The target is Centromere protein J C-terminal domain-containing protein, from Deuterostomia.

Target sequence: NTYSNLFSTEKHFPDGRKEITFPDQTIKNLFPDGQEESIFPDGTIVRVQRDGNKIIEFNNGQRELHTAQFKRREYPDGTVKTVYTNGHQETKYTSGRIRVKDKDGNVLMDTKL

Starting binder: GFLEWVKLRIDLAEYAVSPEFQPDDASPEIRQAKKDFDKAEKKVEKALKKAEKDGSEKNKKELLKRLKAYMDALAKLVKLIEAQEKQ

All structures and binding outcomes here were computed, and none was measured.

## Step 1: L8F

L8F was flagged for a large drop in predicted affinity. In helix 1, the binder's Leu8 had nestled against target Phe22 and Phe40. Phenylalanine kept only Phe40, and binder Glu4 lost its salt bridge to target Lys28, suggesting that the bulkier ring disturbed the helix's seating.

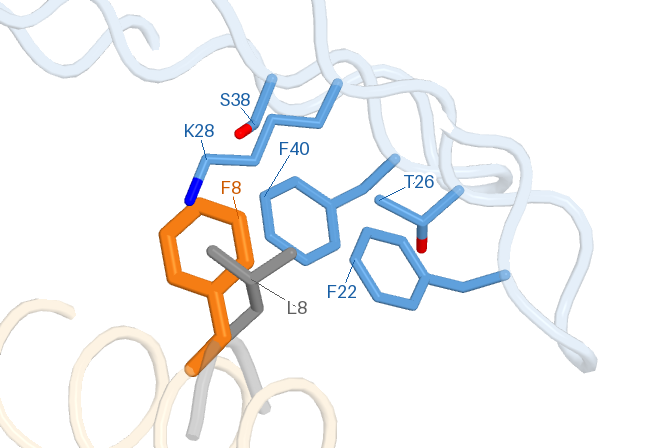
L8F with target Phe22, Lys28 and Phe40, showing the old side chain in gray, the new in orange and target residues in blue. The close-ups each come from a single predicted structure, whose polar contacts are dashed; the text follows the consensus of the predictions, so the two can differ.

## Step 2: D11E + A16Q

The computed binding outlook for D11E + A16Q was positive, and this became the current lead. Neither helix 1 position had been firmly engaged. Now the longer Glu11 formed a salt bridge with target Lys54, while Gln16 hydrogen-bonded to target Asp42 and leaned on Phe58. Binder Glu82 and Glu85 also gained hydrogen bonds to target Asn60 and Gln62, respectively.

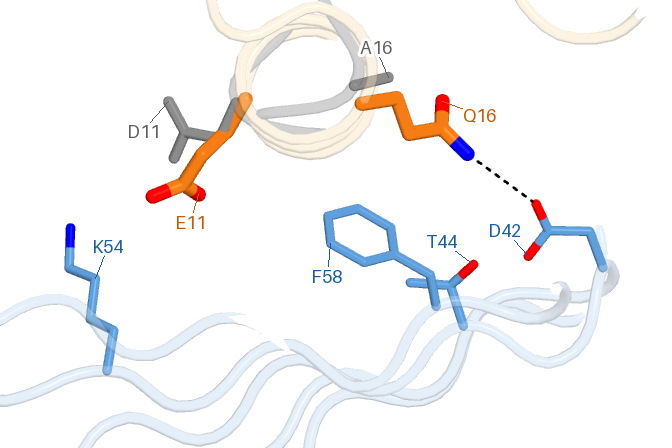
D11E + A16Q with target Asp42, Lys54 and Phe58.

## Step 3: S18M

The complex bearing S18M was predicted to be about as tight as the current lead's, so the mutation was dropped. The binder's loop serine had grazed target Glu64 and Arg73. Methionine lay against target His66 and Lys71, to no evident benefit.

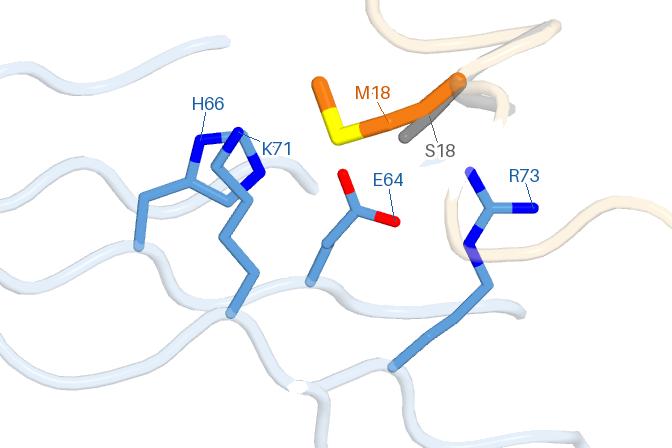
S18M with target Glu64, His66, Lys71 and Arg73.

## Step 4: Y15S

The Y15S substitution greatly reduced predicted affinity. The binder's Tyr15, in helix 1, had covered target Val46, Ile56, Phe58 and His66 and hydrogen-bonded to Lys54. Serine kept the backbone hydrogen bond to target Arg73 and added one to Glu64, but the binder shifted. A small polar group apparently could not replace the ring's packing.

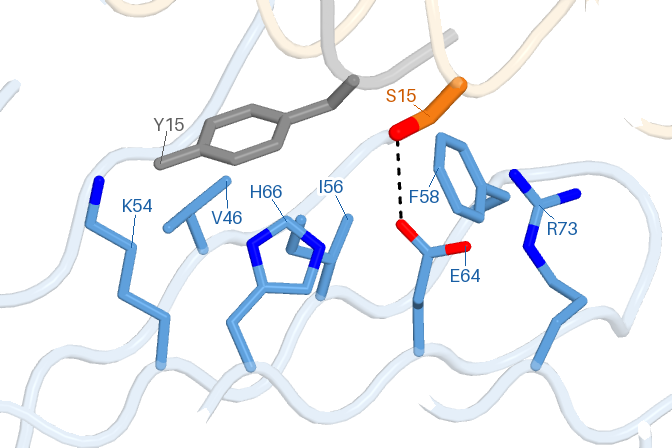
Y15S with target Val46, Ile56, Phe58, Glu64 and His66.

## Step 5: L74D

With L74D introduced, predicted affinity rose, and the mutation joined the current lead. Neither residue at this helix 3 position held a steady target contact. Elsewhere, binder Gly1 gained a backbone hydrogen bond to target Ser8, while binder Phe2 and Trp5 left target Phe7 for Leu6 and Pro23, respectively. The effect was presumably indirect.

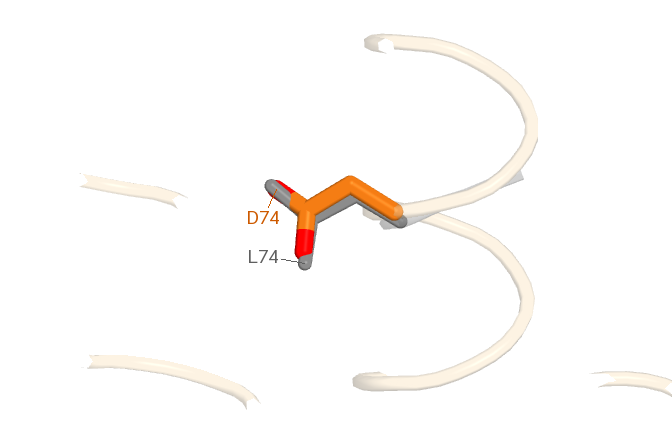
L74D, with no target residue near enough to draw.

## Step 6: F21L

For F21L, the affinity prediction pointed sharply down. The binder's loop residue Phe21 had sat among target Glu64, Lys71, Arg72, Arg73, Lys81 and Val83, where the aliphatic stems of charged residues can cradle a ring. Leucine retained only Arg73, and neighbouring binder Glu20 lost its salt bridge to target Lys71.

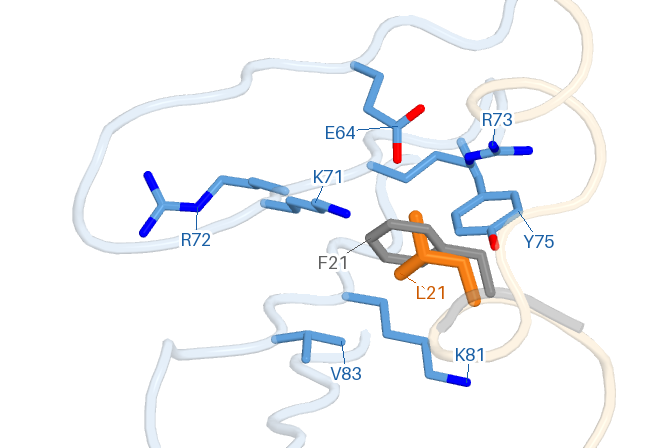
F21L with target Glu64, Lys71, Arg73, Lys81 and Val83.

## Step 7: Y15S + L77F

The modelled outlook for Y15S + L77F was strongly negative. Binder Ser15 still reached target Phe58 and Arg73 but gave up the tyrosine's other partners. Binder position 77, in helix 3, made no lasting target contact before or after, so the missing tyrosine was the likelier cause.

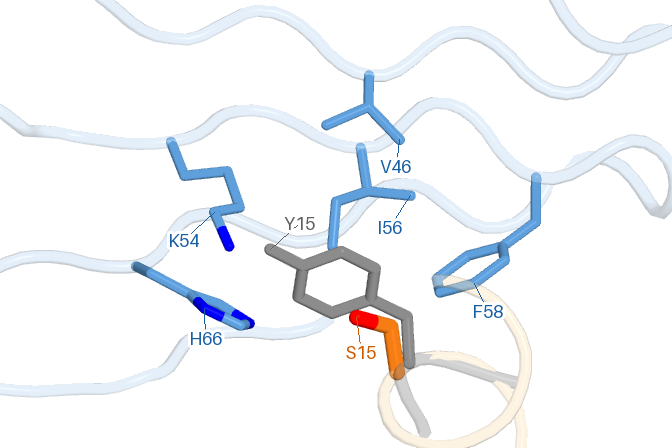
Y15S with target Val46, Lys54, Ile56, Phe58 and His66.

## Step 8: R9F

The complex bearing R9F was predicted to be far looser than the current lead's. Binder Arg9, in helix 1, had formed a salt bridge with target Asp24, whereas phenylalanine merely brushed target Phe40. The ring seemingly offered little in exchange for the charge pair.

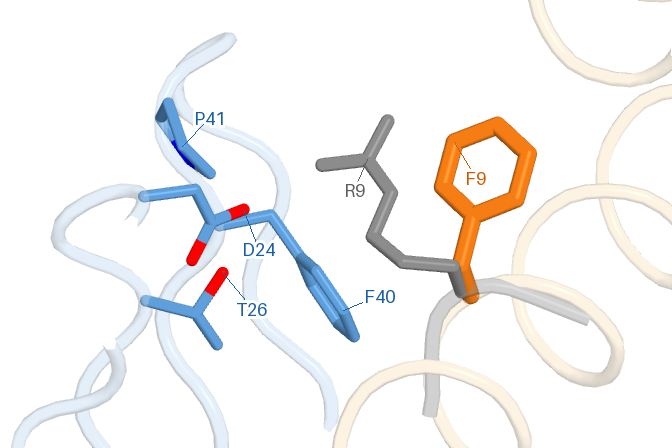
R9F with target Asp24 and Phe40.

## Step 9: W5M + L8W

The W5M + L8W substitutions cut predicted affinity steeply. In helix 1, binder Met5 preserved the tryptophan's packing against target Phe22, Pro23 and Asp24, but not its hydrogen bond to Asp24. Binder Trp8 kept target Phe22 and Phe40 and added Lys28. The lost bond, the extra bulk or both could have been responsible.

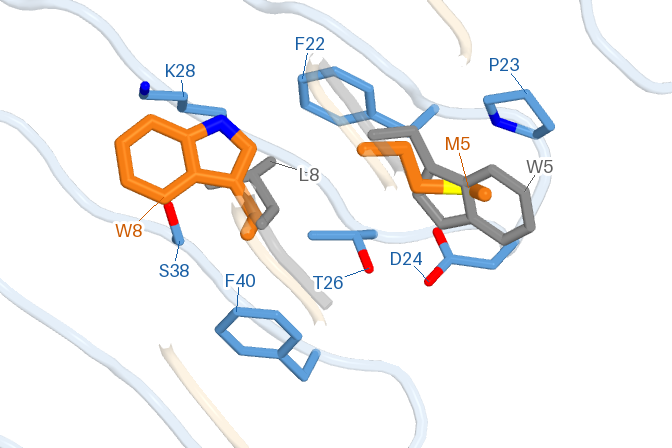
W5M + L8W with target Phe22, Pro23, Asp24, Lys28 and Phe40.

## Step 10: F2L + M71R

With F2L + M71R introduced, predicted affinity held steady, and neither mutation was kept. Near the start of helix 1, binder position 2 exchanged target Leu6 for Phe7. In helix 3, binder Arg71 only skimmed target Asp24, little advance on the unengaged methionine.

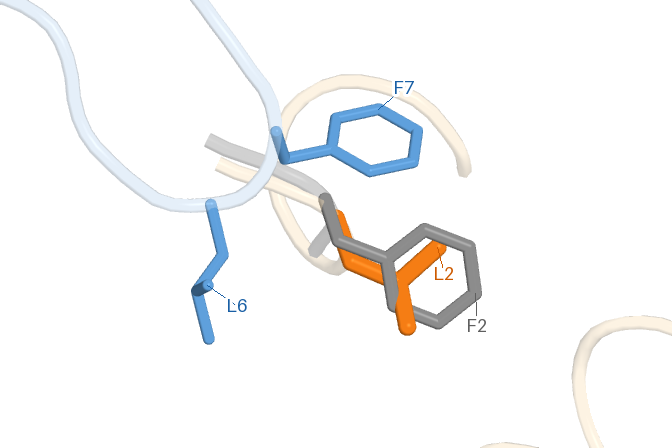
F2L with target Leu6 and Phe7.

## Step 11: L12I

L12I registered a fall in computed affinity. This helix 1 residue stayed against target Phe40 but traded Thr44 for Val46, which binder Tyr15 then stopped contacting. Branching nearer the backbone may have made isoleucine compete with the tyrosine for space.

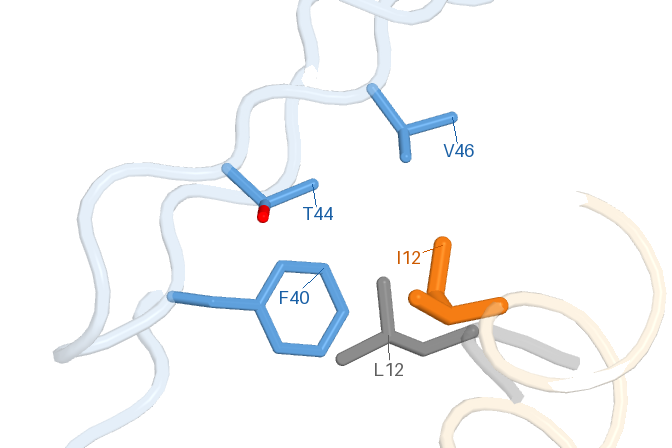
L12I with target Phe40, Thr44 and Val46.

## Step 12: G1W + E20Q

The predicted binding outlook for G1W + E20Q was negative. At the binder's N-terminus, tryptophan replaced glycine's backbone bond to target Ser8 with packing across Ser8, Glu10, Ile20 and Phe22 and a hydrogen bond to Glu10. In the binder's loop, neutral Gln20 kept target Val83 but lost the Lys71 salt bridge. That loss may have outweighed the gains, though neither mutation was tried alone.

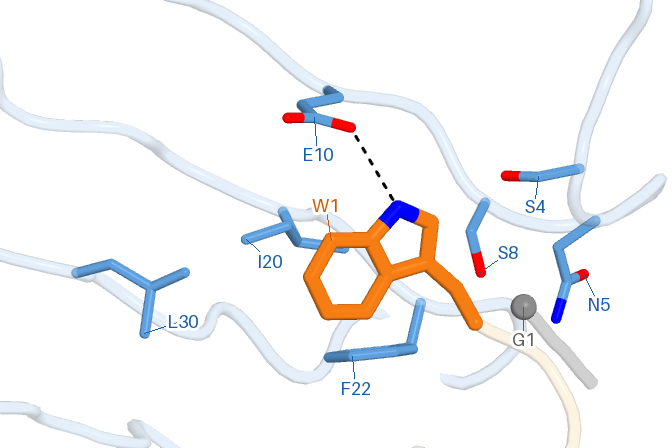
G1W with target Ser8, Glu10, Ile20 and Phe22.

## Step 13: E11D + Q32K

The complex bearing E11D + Q32K was expected to be about as tight as that of the current lead, which stayed in place. Restoring binder Asp11 broke the salt bridge to target Lys54, while binder position 32, in helix 2, remained unengaged. This hinted that the bridge was dispensable.

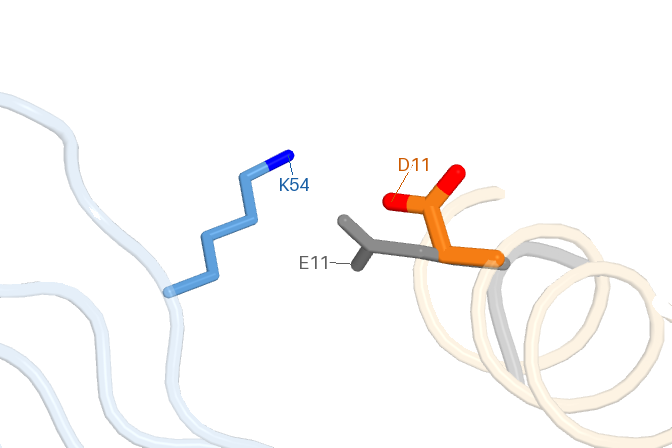
E11D with target Lys54.

## Step 14: F21V

The F21V substitution greatly weakened predicted binding. Where the binder's ring had spanned the site around target Lys71, Lys81 and Val83, valine scarcely reached Arg73. Binder Glu20 again lost its salt bridge. Like leucine, valine was probably too small to anchor the loop.

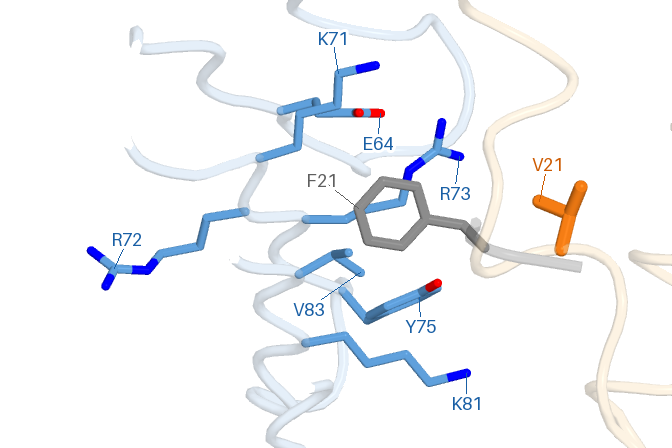
F21V with target Lys71, Arg73, Lys81 and Val83.

## Step 15: F2L + Y15S

With F2L + Y15S introduced, modelled affinity fell. Binder Leu2 let go of target Leu6, and binder Ser15 again held only target Phe58 and Arg73. The earlier steps implicated the serine, but the contacts did not explain why this loss was milder.

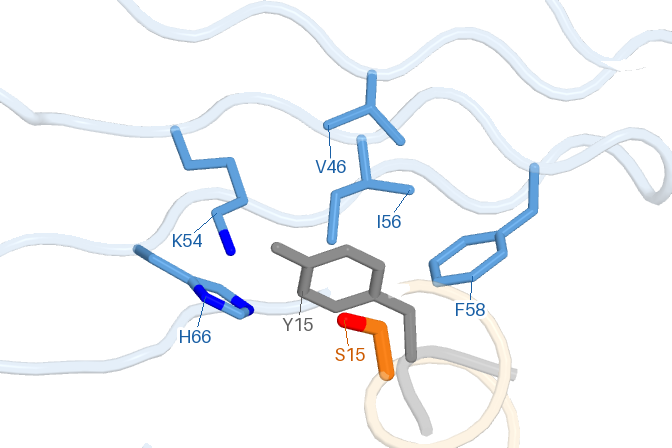
Y15S with target Val46, Ile56, Phe58 and His66.

## Step 16: S18N + E82D

For S18N + E82D, the affinity prediction pointed up, and both mutations entered the current lead. The binder's loop residue Asn18 grazed target Glu64 and Arg73, as serine had, and now Lys71 too. In helix 3, binder Asp82 kept the glutamate's hydrogen bond and packing with target Asn60. Such similar contacts left the gain unexplained.

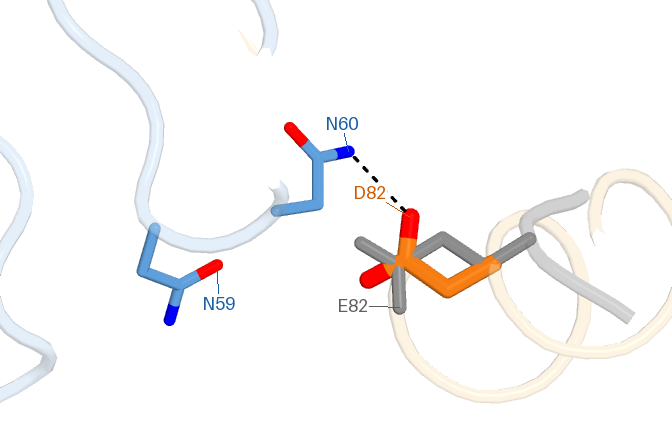
E82D with target Asn59 and Asn60.

## Step 17: R9E

The computed outlook for R9E was negative. Binder Glu9 still rested against target Phe40, but it put a negative charge beside target Asp24, where arginine had made a salt bridge. As with R9F, losing that pairing was a plausible cause.

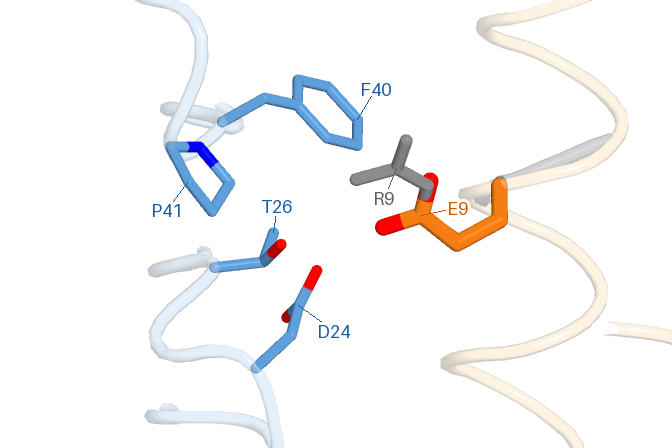
R9E with target Asp24 and Phe40.

## The final design

The best design carried D11E + A16Q + S18N + L74D + E82D. It was predicted to bind far better than the start, with a confidently modelled interface.

Final binder: GFLEWVKLRIELAEYQVNPEFQPDDASPEIRQAKKDFDKAEKKVEKALKKAEKDGSEKNKKELLKRLKAYMDADAKLVKLIDAQEKQ

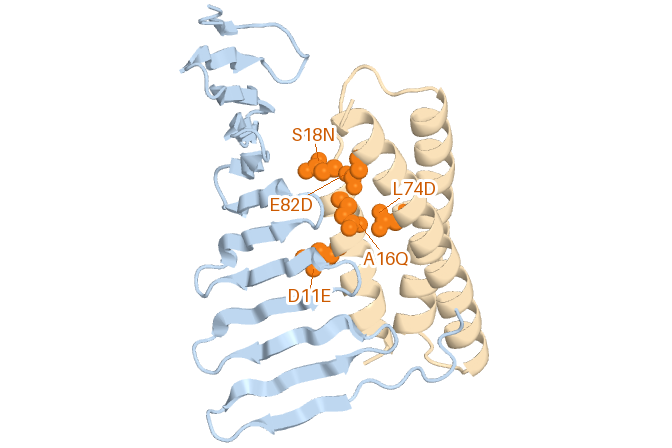
The final complex, with the target pale blue, the binder pale orange and side chains that differ from the start as orange spheres.

The predictions favored a binder that laid helix 1 and the following loop across the target's strands, with aromatic anchors at Tyr15 and Phe21. The tyrosine covered the patch around target Ile56 and Phe58, and the phenylalanine sat among target Lys71, Arg73 and Val83. Leucine was preferred at binder positions 8 and 12, beside target Phe40, and arginine at position 9, opposite target Asp24.

Support was less direct for binder Trp5 and Gln16, hydrogen-bonding to target Asp24 and Asp42, and for an acidic binder residue 20 facing target Lys71, since these changed only alongside other mutations. Binder Asp74, and Asn18 together with Asp82, were favored without a clear structural reason. The predictions argued against shrinking either aromatic anchor, enlarging the binder's Leu8, moving the branch of its Leu12, or removing the positive charge of its Arg9.